Client: The target is trafficking particle complex subunit 2 from Babesia, possibly just one domain of it. The site spans a helical surface and nearby strands and loops.

Target sequence: MASENNSVVYIAVIGEQRELIVSRAFGNADEAQLQLSAYAAMDVIQEKMVIQHYSATPGEQSDPYLGFITPTLLGEEFYKVHAYMAATGFTIIAIFDEHDAPLESIRQLFEKIHILFANTMCNPFMSMKFHSPRFYAGLEKIASEFTTSH

Starting minibinder: MSSKSEEKLSYFKDQARRIEKRIKRKDDPEILYLLVEMLLENIAKFAKTNPKEAEELIRVHSRLRDRILAQ

Predicted starting complex, target first:
């Protein structure tokens, strides 16, 4: 078994119309099951966002990092689904192994993904920009740096 | 039954409850079908070490699949 210590096993960005904009698996986990787990978590994410909306205090900034959303079982191991809601309505989902990581480290991971995504969106000259080797290398660097910092 | 097997059993029961709510809410049936199929595959693996518990899980999830297909 290729036993990589990947704390982050999957990153996805889902658009406002539920379109899969970014899908990137790391390590040997089954990408199809990871993608489906992200879509399954959208139900819980939407419920959390509705509650946050009704609970919002005027003038209070909402935290785009939604935290832990749901466990998911993939093969024999449990994974942890976390989510981040960009102000533009894009949902960033990251799936982690069962290993606990500090929440601030997870937040920083999402912030780096969000910056990379936003910078890539500002490129008007590439219709396939989210499928480019440059973008994938950026995601891989972010995921790798998170994994080695633990 | 082991602690890890108890955690898996609880997970499969929770997923059935969530899928049932989503069926009633008319969530996207294509996604729900694929999710139930993935869960049944994982329940089959669970059955290798917990066959008695898996029988009920298979019945429940198979009924959910049938309800999704009937939409």
């Amino acid at each position: 078994m290729a036993s990589e210590n990947n704390s982050v096993v999957y990153i996805a960005v889902i658009g406002e119309q539920r379109e899969l904009i970014v899908s990137r698996a790391f390590g040997n986990a089954d990408e199809a099951q990871l993608q489906l787990s992200a879509y399954a978590a959208m139900d819980v994410i939407q419920e959390k966002m509705v509650i946050q909306h009704y609970s919002a205090t005027p003038g209070e900034q909402s935290d785009p990092y939604l935290g832990f959303i749901t466990p998911t079982l993939l093969g024999e191991e449990f994974y942890k689904v976390h989510a981040y809601m960009a102000a533009t309505g894009f949902t960033i989902i990251a799936i982690f192994d069962e290993h606990d990581a500090p929440l601030e480290s997870i937040r920083q991971l999402f912030e780096k993904i969000h910056i990379l995504f936003a910078n890539t969106m500002c490129n008007p000259f590439m219709s396939m920009k989210f499928h480019s080797p440059r973008f994938y290398a950026g995601l891989e660097k972010i995921a790798s740096e998170f994994t080695t910092s633990h | 039954m082991s602690s890890k097997s108890e955690e898996k059993l609880s997970y499969f029961k929770d997923q059935a409850r969530r899928i049932e709510k989503r069926i009633k809410r008319k969530d996207d049936p294509e996604i729900l079908y694929l999710l139930v199929e993935m869960l049944l595959e994982n329940i089959a693996k669970f059955a290798k070490t917990n066959p008695k518990e898996a029988e009920e899980l298979i019945r429940v999830h198979s009924r959910l699949r049938d309800r999704i297909l009937a939409q």

How do they meet?

Consultant: The structures are models, so every effect on binding is a prediction, not a measurement. On the binder's first helix, Tyr11 and Phe12 lie against the target's strand residue Leu73, while Lys4, Lys8 and Arg25 pair with acidic side chains. On its second helix, Leu34, Leu35 and Met38 cover the target's helix around Leu36 and Ala40.

Client: What happens on changing the binder's glutamate 7 to arginine?

Consultant: The variant is a better predicted binder and becomes the current lead. Glutamate at this first-helix position rests against the target's Phe78. Arginine keeps that contact and adds a salt bridge to the target's Glu98, which probably explains the gain.

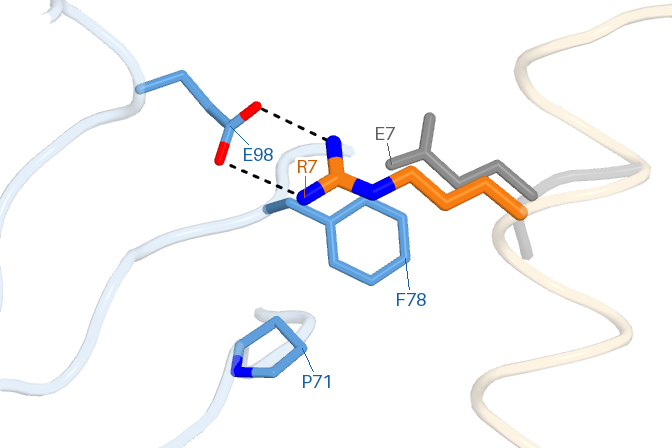
Glutamate 7 to arginine, with the old side chain gray, the new one orange, and the target's Pro71, Phe78 and Glu98 blue. Each close-up shows one of several predicted models, with close polar atoms joined by dashes; a bond that most other predictions lack is treated as absent in the text.

Client: And arginine 18 to asparagine?

Consultant: It ranks lower than the current lead. Arg18, farther along the first helix, forms a salt bridge with the target's Glu47. The shorter, neutral asparagine makes no lasting contact, so the lost charge pair is the likely cost.

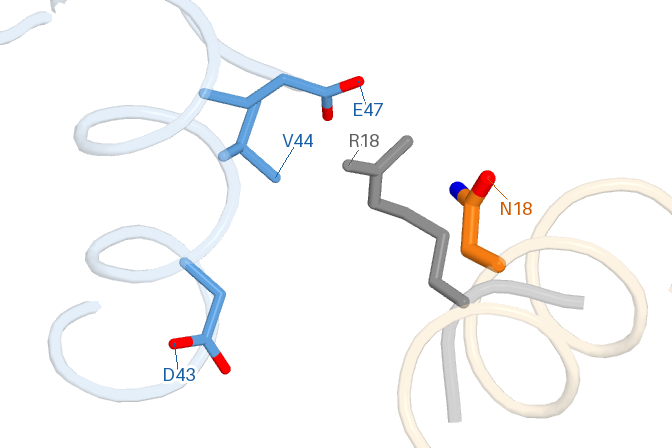
Arginine 18 to asparagine, beside the target's Asp43, Val44 and Glu47.

Client: How does tyrosine 11 to isoleucine fare?

Consultant: It is predicted to bind far more weakly. Tyr11 nestles against the target's Pro71, Thr72, Leu73 and Phe78 and hydrogen-bonds to the Leu73 backbone. Isoleucine retains only Pro71 and Phe78, and contacts shift elsewhere too. A short, branched side chain apparently cannot cover the strand surface as the ring does.

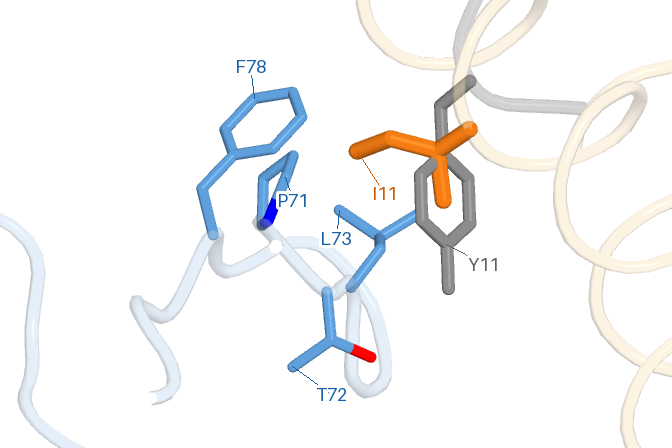
Tyrosine 11 to isoleucine, with the target's Pro71, Thr72, Leu73 and Phe78.

Client: What about arginine 18 to glutamate?

Consultant: This is a far poorer predicted binder. It has no reliable modeled placement, so its contacts cannot be described. Plausibly, putting an acid near the target's Glu47 turns the former salt bridge into repulsion.

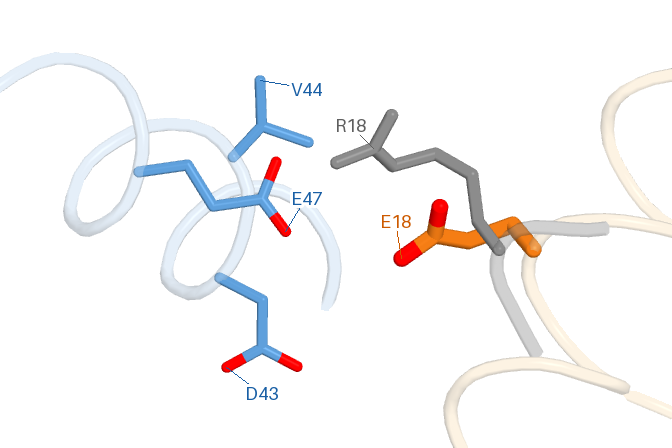
Arginine 18 to glutamate, with the target's Asp43, Val44 and Glu47.

Client: And tyrosine 11 to phenylalanine?

Consultant: Predicted binding is about the same, and Tyr11 stays. Phenylalanine loses the hydrogen bond to the target's Leu73 backbone but still covers Pro71, Thr72, Leu73 and Phe78. Set beside isoleucine, this suggests that the ring matters more than the hydroxyl, although new hydrogen bonds from the binder's Arg18 and Arg22 may compensate.

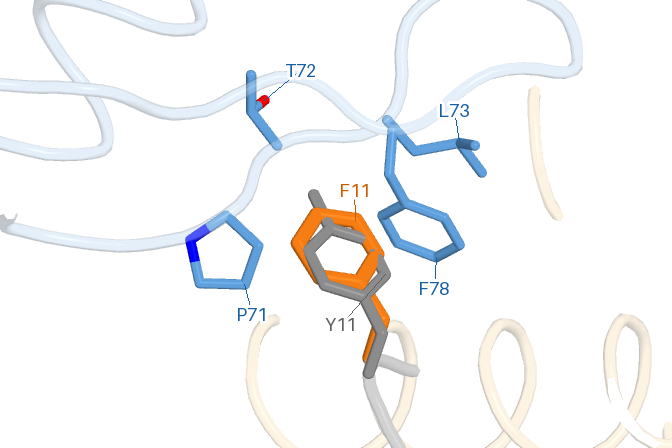
Tyrosine 11 to phenylalanine, beside the target's Pro71, Thr72, Leu73 and Phe78.

Client: What does arginine 18 to glutamine do?

Consultant: The variant is predicted to bind more weakly. Glutamine only grazes the target's Val44, and the salt bridge to Glu47 is gone. Since both neutral amides fall short and the acid fares worse still, positive charge seems to matter here.

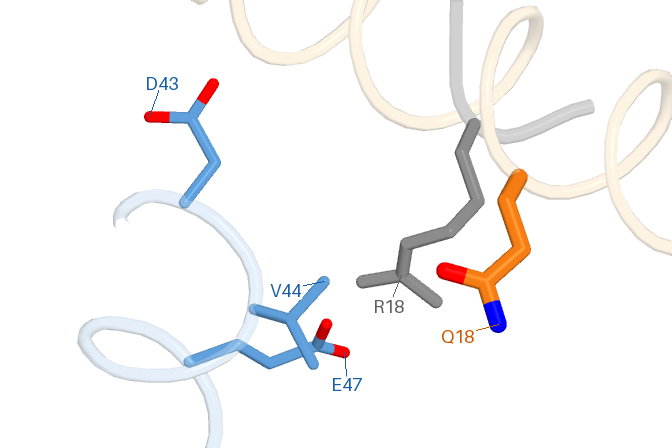
Arginine 18 to glutamine, near the target's Asp43, Val44 and Glu47.

Client: How about lysine 21 to arginine?

Consultant: It ranks level with the current lead, which keeps lysine. Lys21, on the first helix, pairs with the target's Glu47, whereas arginine finds no stable partner. That salt bridge appears more dispensable than the one from the binder's Arg18.

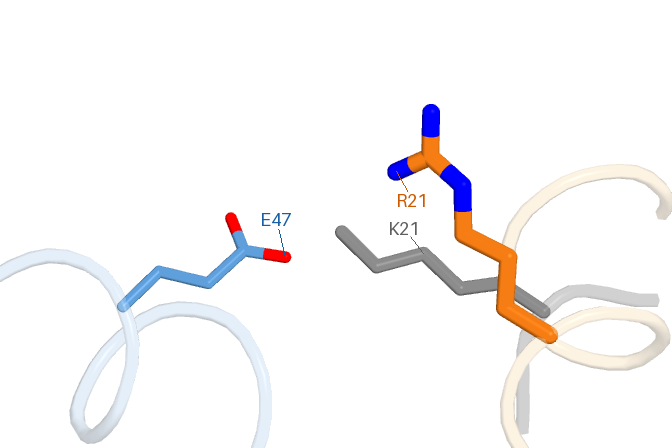
Lysine 21 to arginine, with the target's Glu47.

Client: And arginine 7 to tyrosine?

Consultant: That ranks far lower. Arg7 lies against the target's Phe78 and pairs with Glu98, but the variant cannot be placed with confidence. Losing the charge or accommodating a rigid ring could be responsible, though no dependable contacts show which.

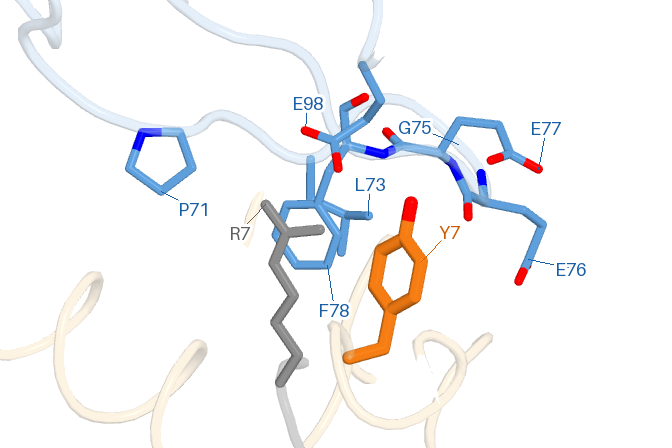
Arginine 7 to tyrosine, overlaid on the earlier design's pose, with target residues including Pro71, Phe78 and Glu98.

Client: What comes of arginine 22 to glutamine?

Consultant: The variant is predicted to bind more tightly and becomes the current lead, carrying both Arg7 and Gln22. At this first-helix position, old and new side chains both rest against the target's Asp43. Elsewhere, the binder's Tyr11 loses touch with the target's Pro71. These contacts do not explain the gain; less crowding of positive charge near the binder's Arg18 and Arg25 is one possibility.

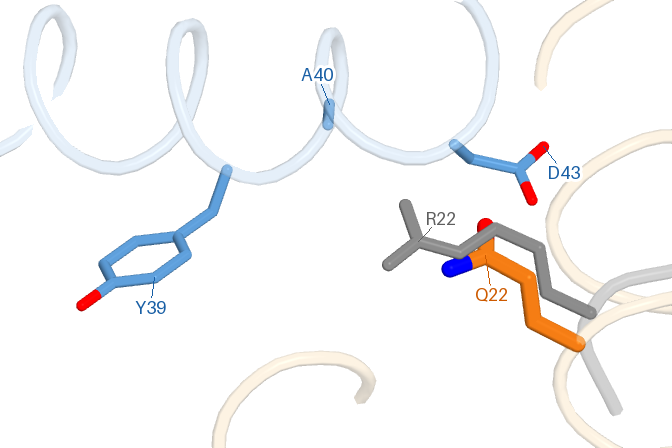
Arginine 22 to glutamine, beside the target's Tyr39, Ala40 and Asp43.

Client: And leucine 35 to phenylalanine?

Consultant: The ranking is essentially unchanged, so Leu35 remains. Either residue reaches from the second helix to the target's Leu36 and Ala40. This nonpolar patch seems to accept a ring without rewarding the extra bulk.

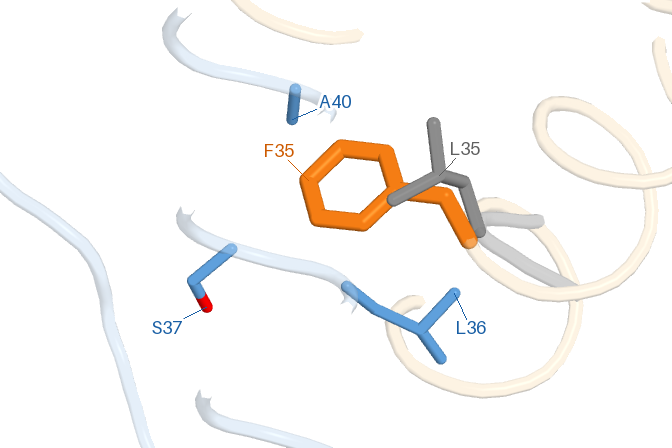
Leucine 35 to phenylalanine, with the target's Leu36, Ser37 and Ala40.

Client: How does leucine 34 to glutamine compare?

Consultant: It is a comparable predicted binder and is not carried forward. Glutamine leans on the target's Leu36 as leucine does, perhaps because its methylene groups supply enough nonpolar surface at this second-helix position.

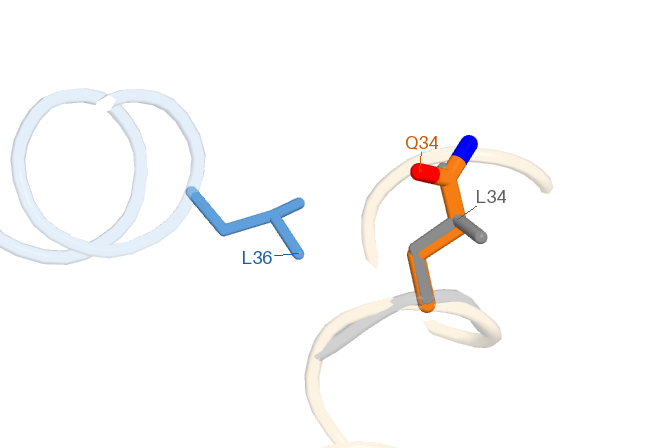
Leucine 34 to glutamine, beside the target's Leu36.

Client: What about phenylalanine 12 to leucine?

Consultant: That makes a poorer predicted binder. Phe12 sits against the target's Leu73, which the smaller leucine scarcely reaches. Reduced coverage of the strand is a likely cause, though other contacts rearrange: the binder's Asn42 settles against Leu73, for example, while its Ile31 leaves the target's Tyr39.

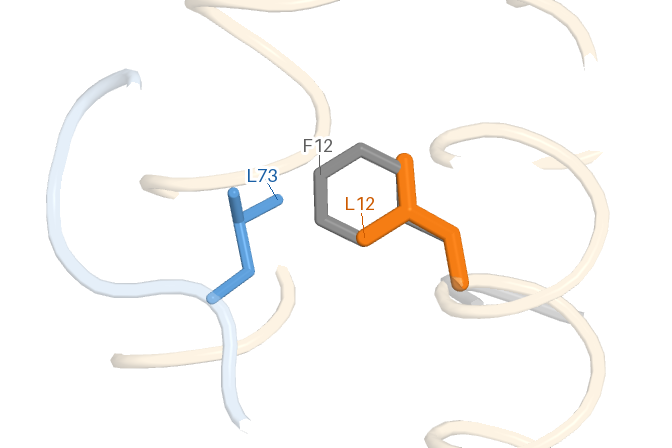
Phenylalanine 12 to leucine, with the target's Leu73.

Client: And valine 60 to threonine?

Consultant: It ranks about the same, and Val60 stays. Neither side chain engages the target from this third-helix position. The binder's Asn42 loses its hydrogen bond to the target's Leu73 backbone, with no evident cost.

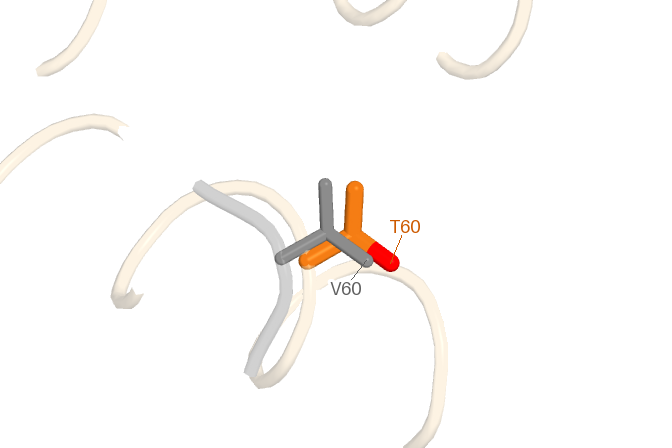
Valine 60 to threonine, with no target residue close enough to draw.

Client: What follows from phenylalanine 46 to leucine?

Consultant: The variant is predicted to bind far more weakly. Neither residue, on the second helix, has a persistent target contact, so direct contacts cannot explain this. Among the shifts elsewhere, the binder's Tyr11 loses its hydrogen bond, and its Ile31 and Leu35 part from the target's Tyr39 and Leu36, respectively. Phe46 may brace the binder's own fold, holding the interface helices in position.

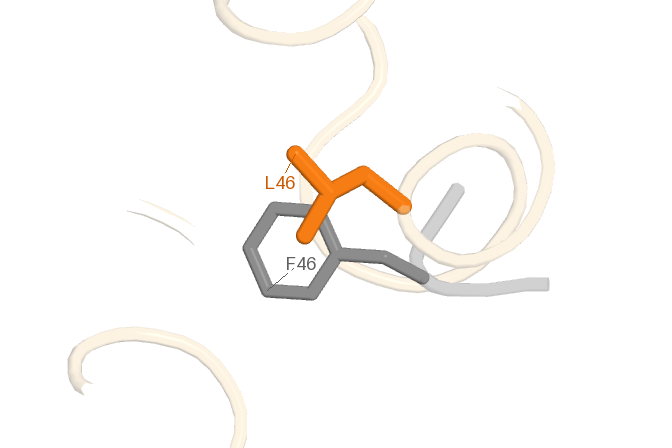
Phenylalanine 46 to leucine, with no target residue near enough to show.

Client: And glutamate 6 to arginine?

Consultant: Predicted binding holds steady, and Glu6 is retained. Neither side chain holds a contact with the target. The same substitution helps at neighboring position 7, so the benefit there probably comes from reaching a partner, rather than from overall charge.

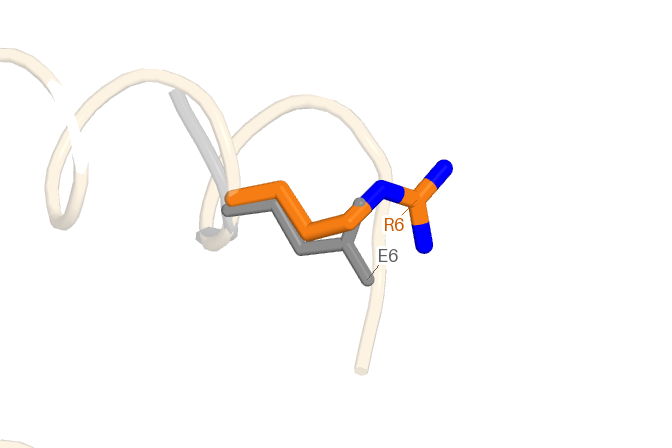
Glutamate 6 to arginine, with no target residue within drawing range.

Client: How about arginine 7 to valine?

Consultant: It is a far poorer predicted binder. Valine still touches the target's Phe78 but cannot form the salt bridge to Glu98. With glutamate, tyrosine and valine all ranking below arginine, a long, positive side chain looks best suited here.

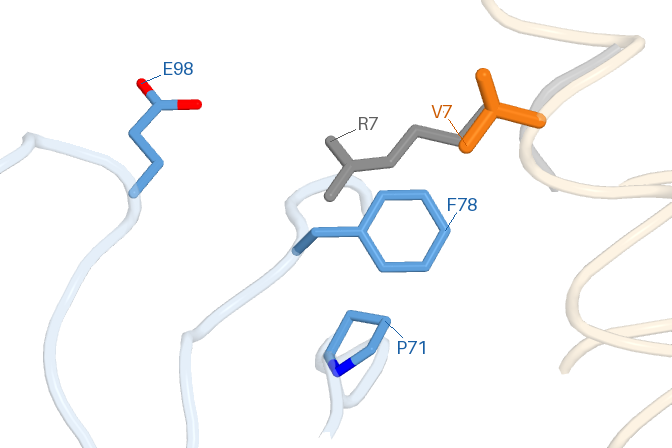
Arginine 7 to valine, near the target's Pro71, Phe78 and Glu98.

Client: What does glutamate 30 to valine do?

Consultant: The variant ranks alongside the current lead and is not adopted. This second-helix position has no sustained target contact before or after, which fits the lack of effect.

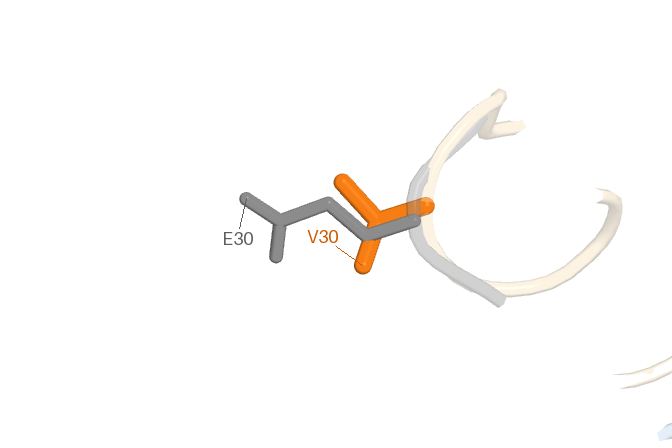
Glutamate 30 to valine, with no target residue close enough to appear.

Client: And asparagine 42 to serine?

Consultant: It is predicted to bind about as tightly, so Asn42 stays. From the second helix, asparagine hydrogen-bonds to the target's Leu73 backbone, while the shorter serine merely brushes that residue. As the position 60 variant also suggests, this bond seems to add little.

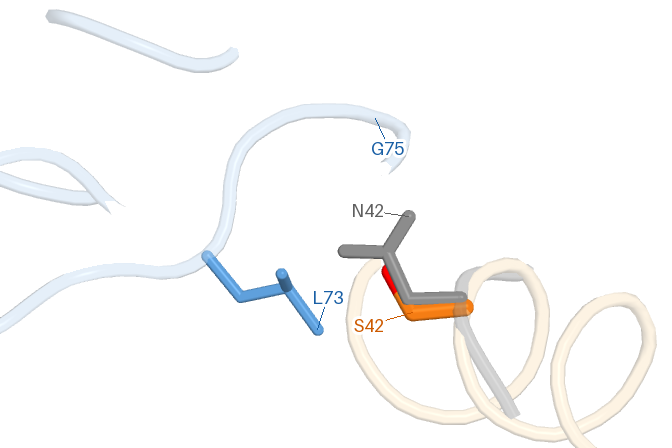
Asparagine 42 to serine, beside the target's Leu73 and Gly75.

Client: What about glutamate 41 to aspartate?

Consultant: There is no appreciable change in rank, and the current lead stands. Glu41, on the second helix, only skims the target's Gln33, and the shorter aspartate keeps no regular contact. There is probably little to lose.

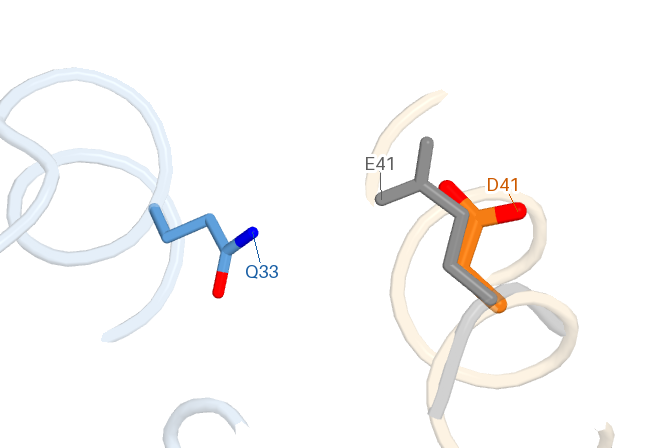
Glutamate 41 to aspartate, with the target's Gln33.

Client: Which design is best overall?

Consultant: The one combining glutamate 7 to arginine with arginine 22 to glutamine. It is a far better predicted binder than the start, and its interface is modeled with confidence.

Final sequence: MSSKSERKLSYFKDQARRIEKQIKRKDDPEILYLLVEMLLENIAKFAKTNPKEAEELIRVHSRLRDRILAQ

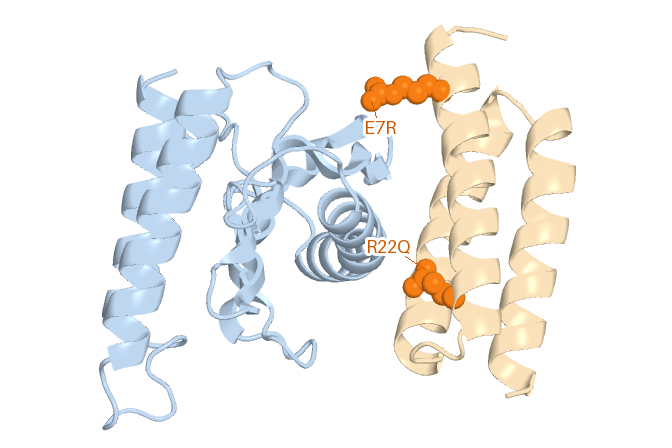
The whole final complex, with the target pale blue, the binder pale orange, and side chains that differ from the start as orange spheres.

Client: So what does this target want from a binder?

Consultant: The predictions favor aromatic rings flanked by well-placed positive charges on the binder's first helix. Tyrosine or phenylalanine at 11 covers the target's strand surface around Leu73 and Phe78, and phenylalanine at 12 adds to the coverage of Leu73. Arginine at 7 reaches the target's Glu98, and arginine at 18 pairs with its Asp43 and Glu47 in the final model. At 22, however, neutral glutamine is preferred to arginine.

On the second helix, the binder's Ile31, Leu34, Leu35 and Met38 lie against the target's helix around Leu36, Tyr39 and Ala40, with glutamine tolerated at 34 and phenylalanine at 35. The predictions also favor keeping the binder's Phe46, probably as internal support. They argue against removing or reversing the positive charge at 7 or 18, and against trading the rings at 11, 12 or 46 for smaller aliphatic side chains.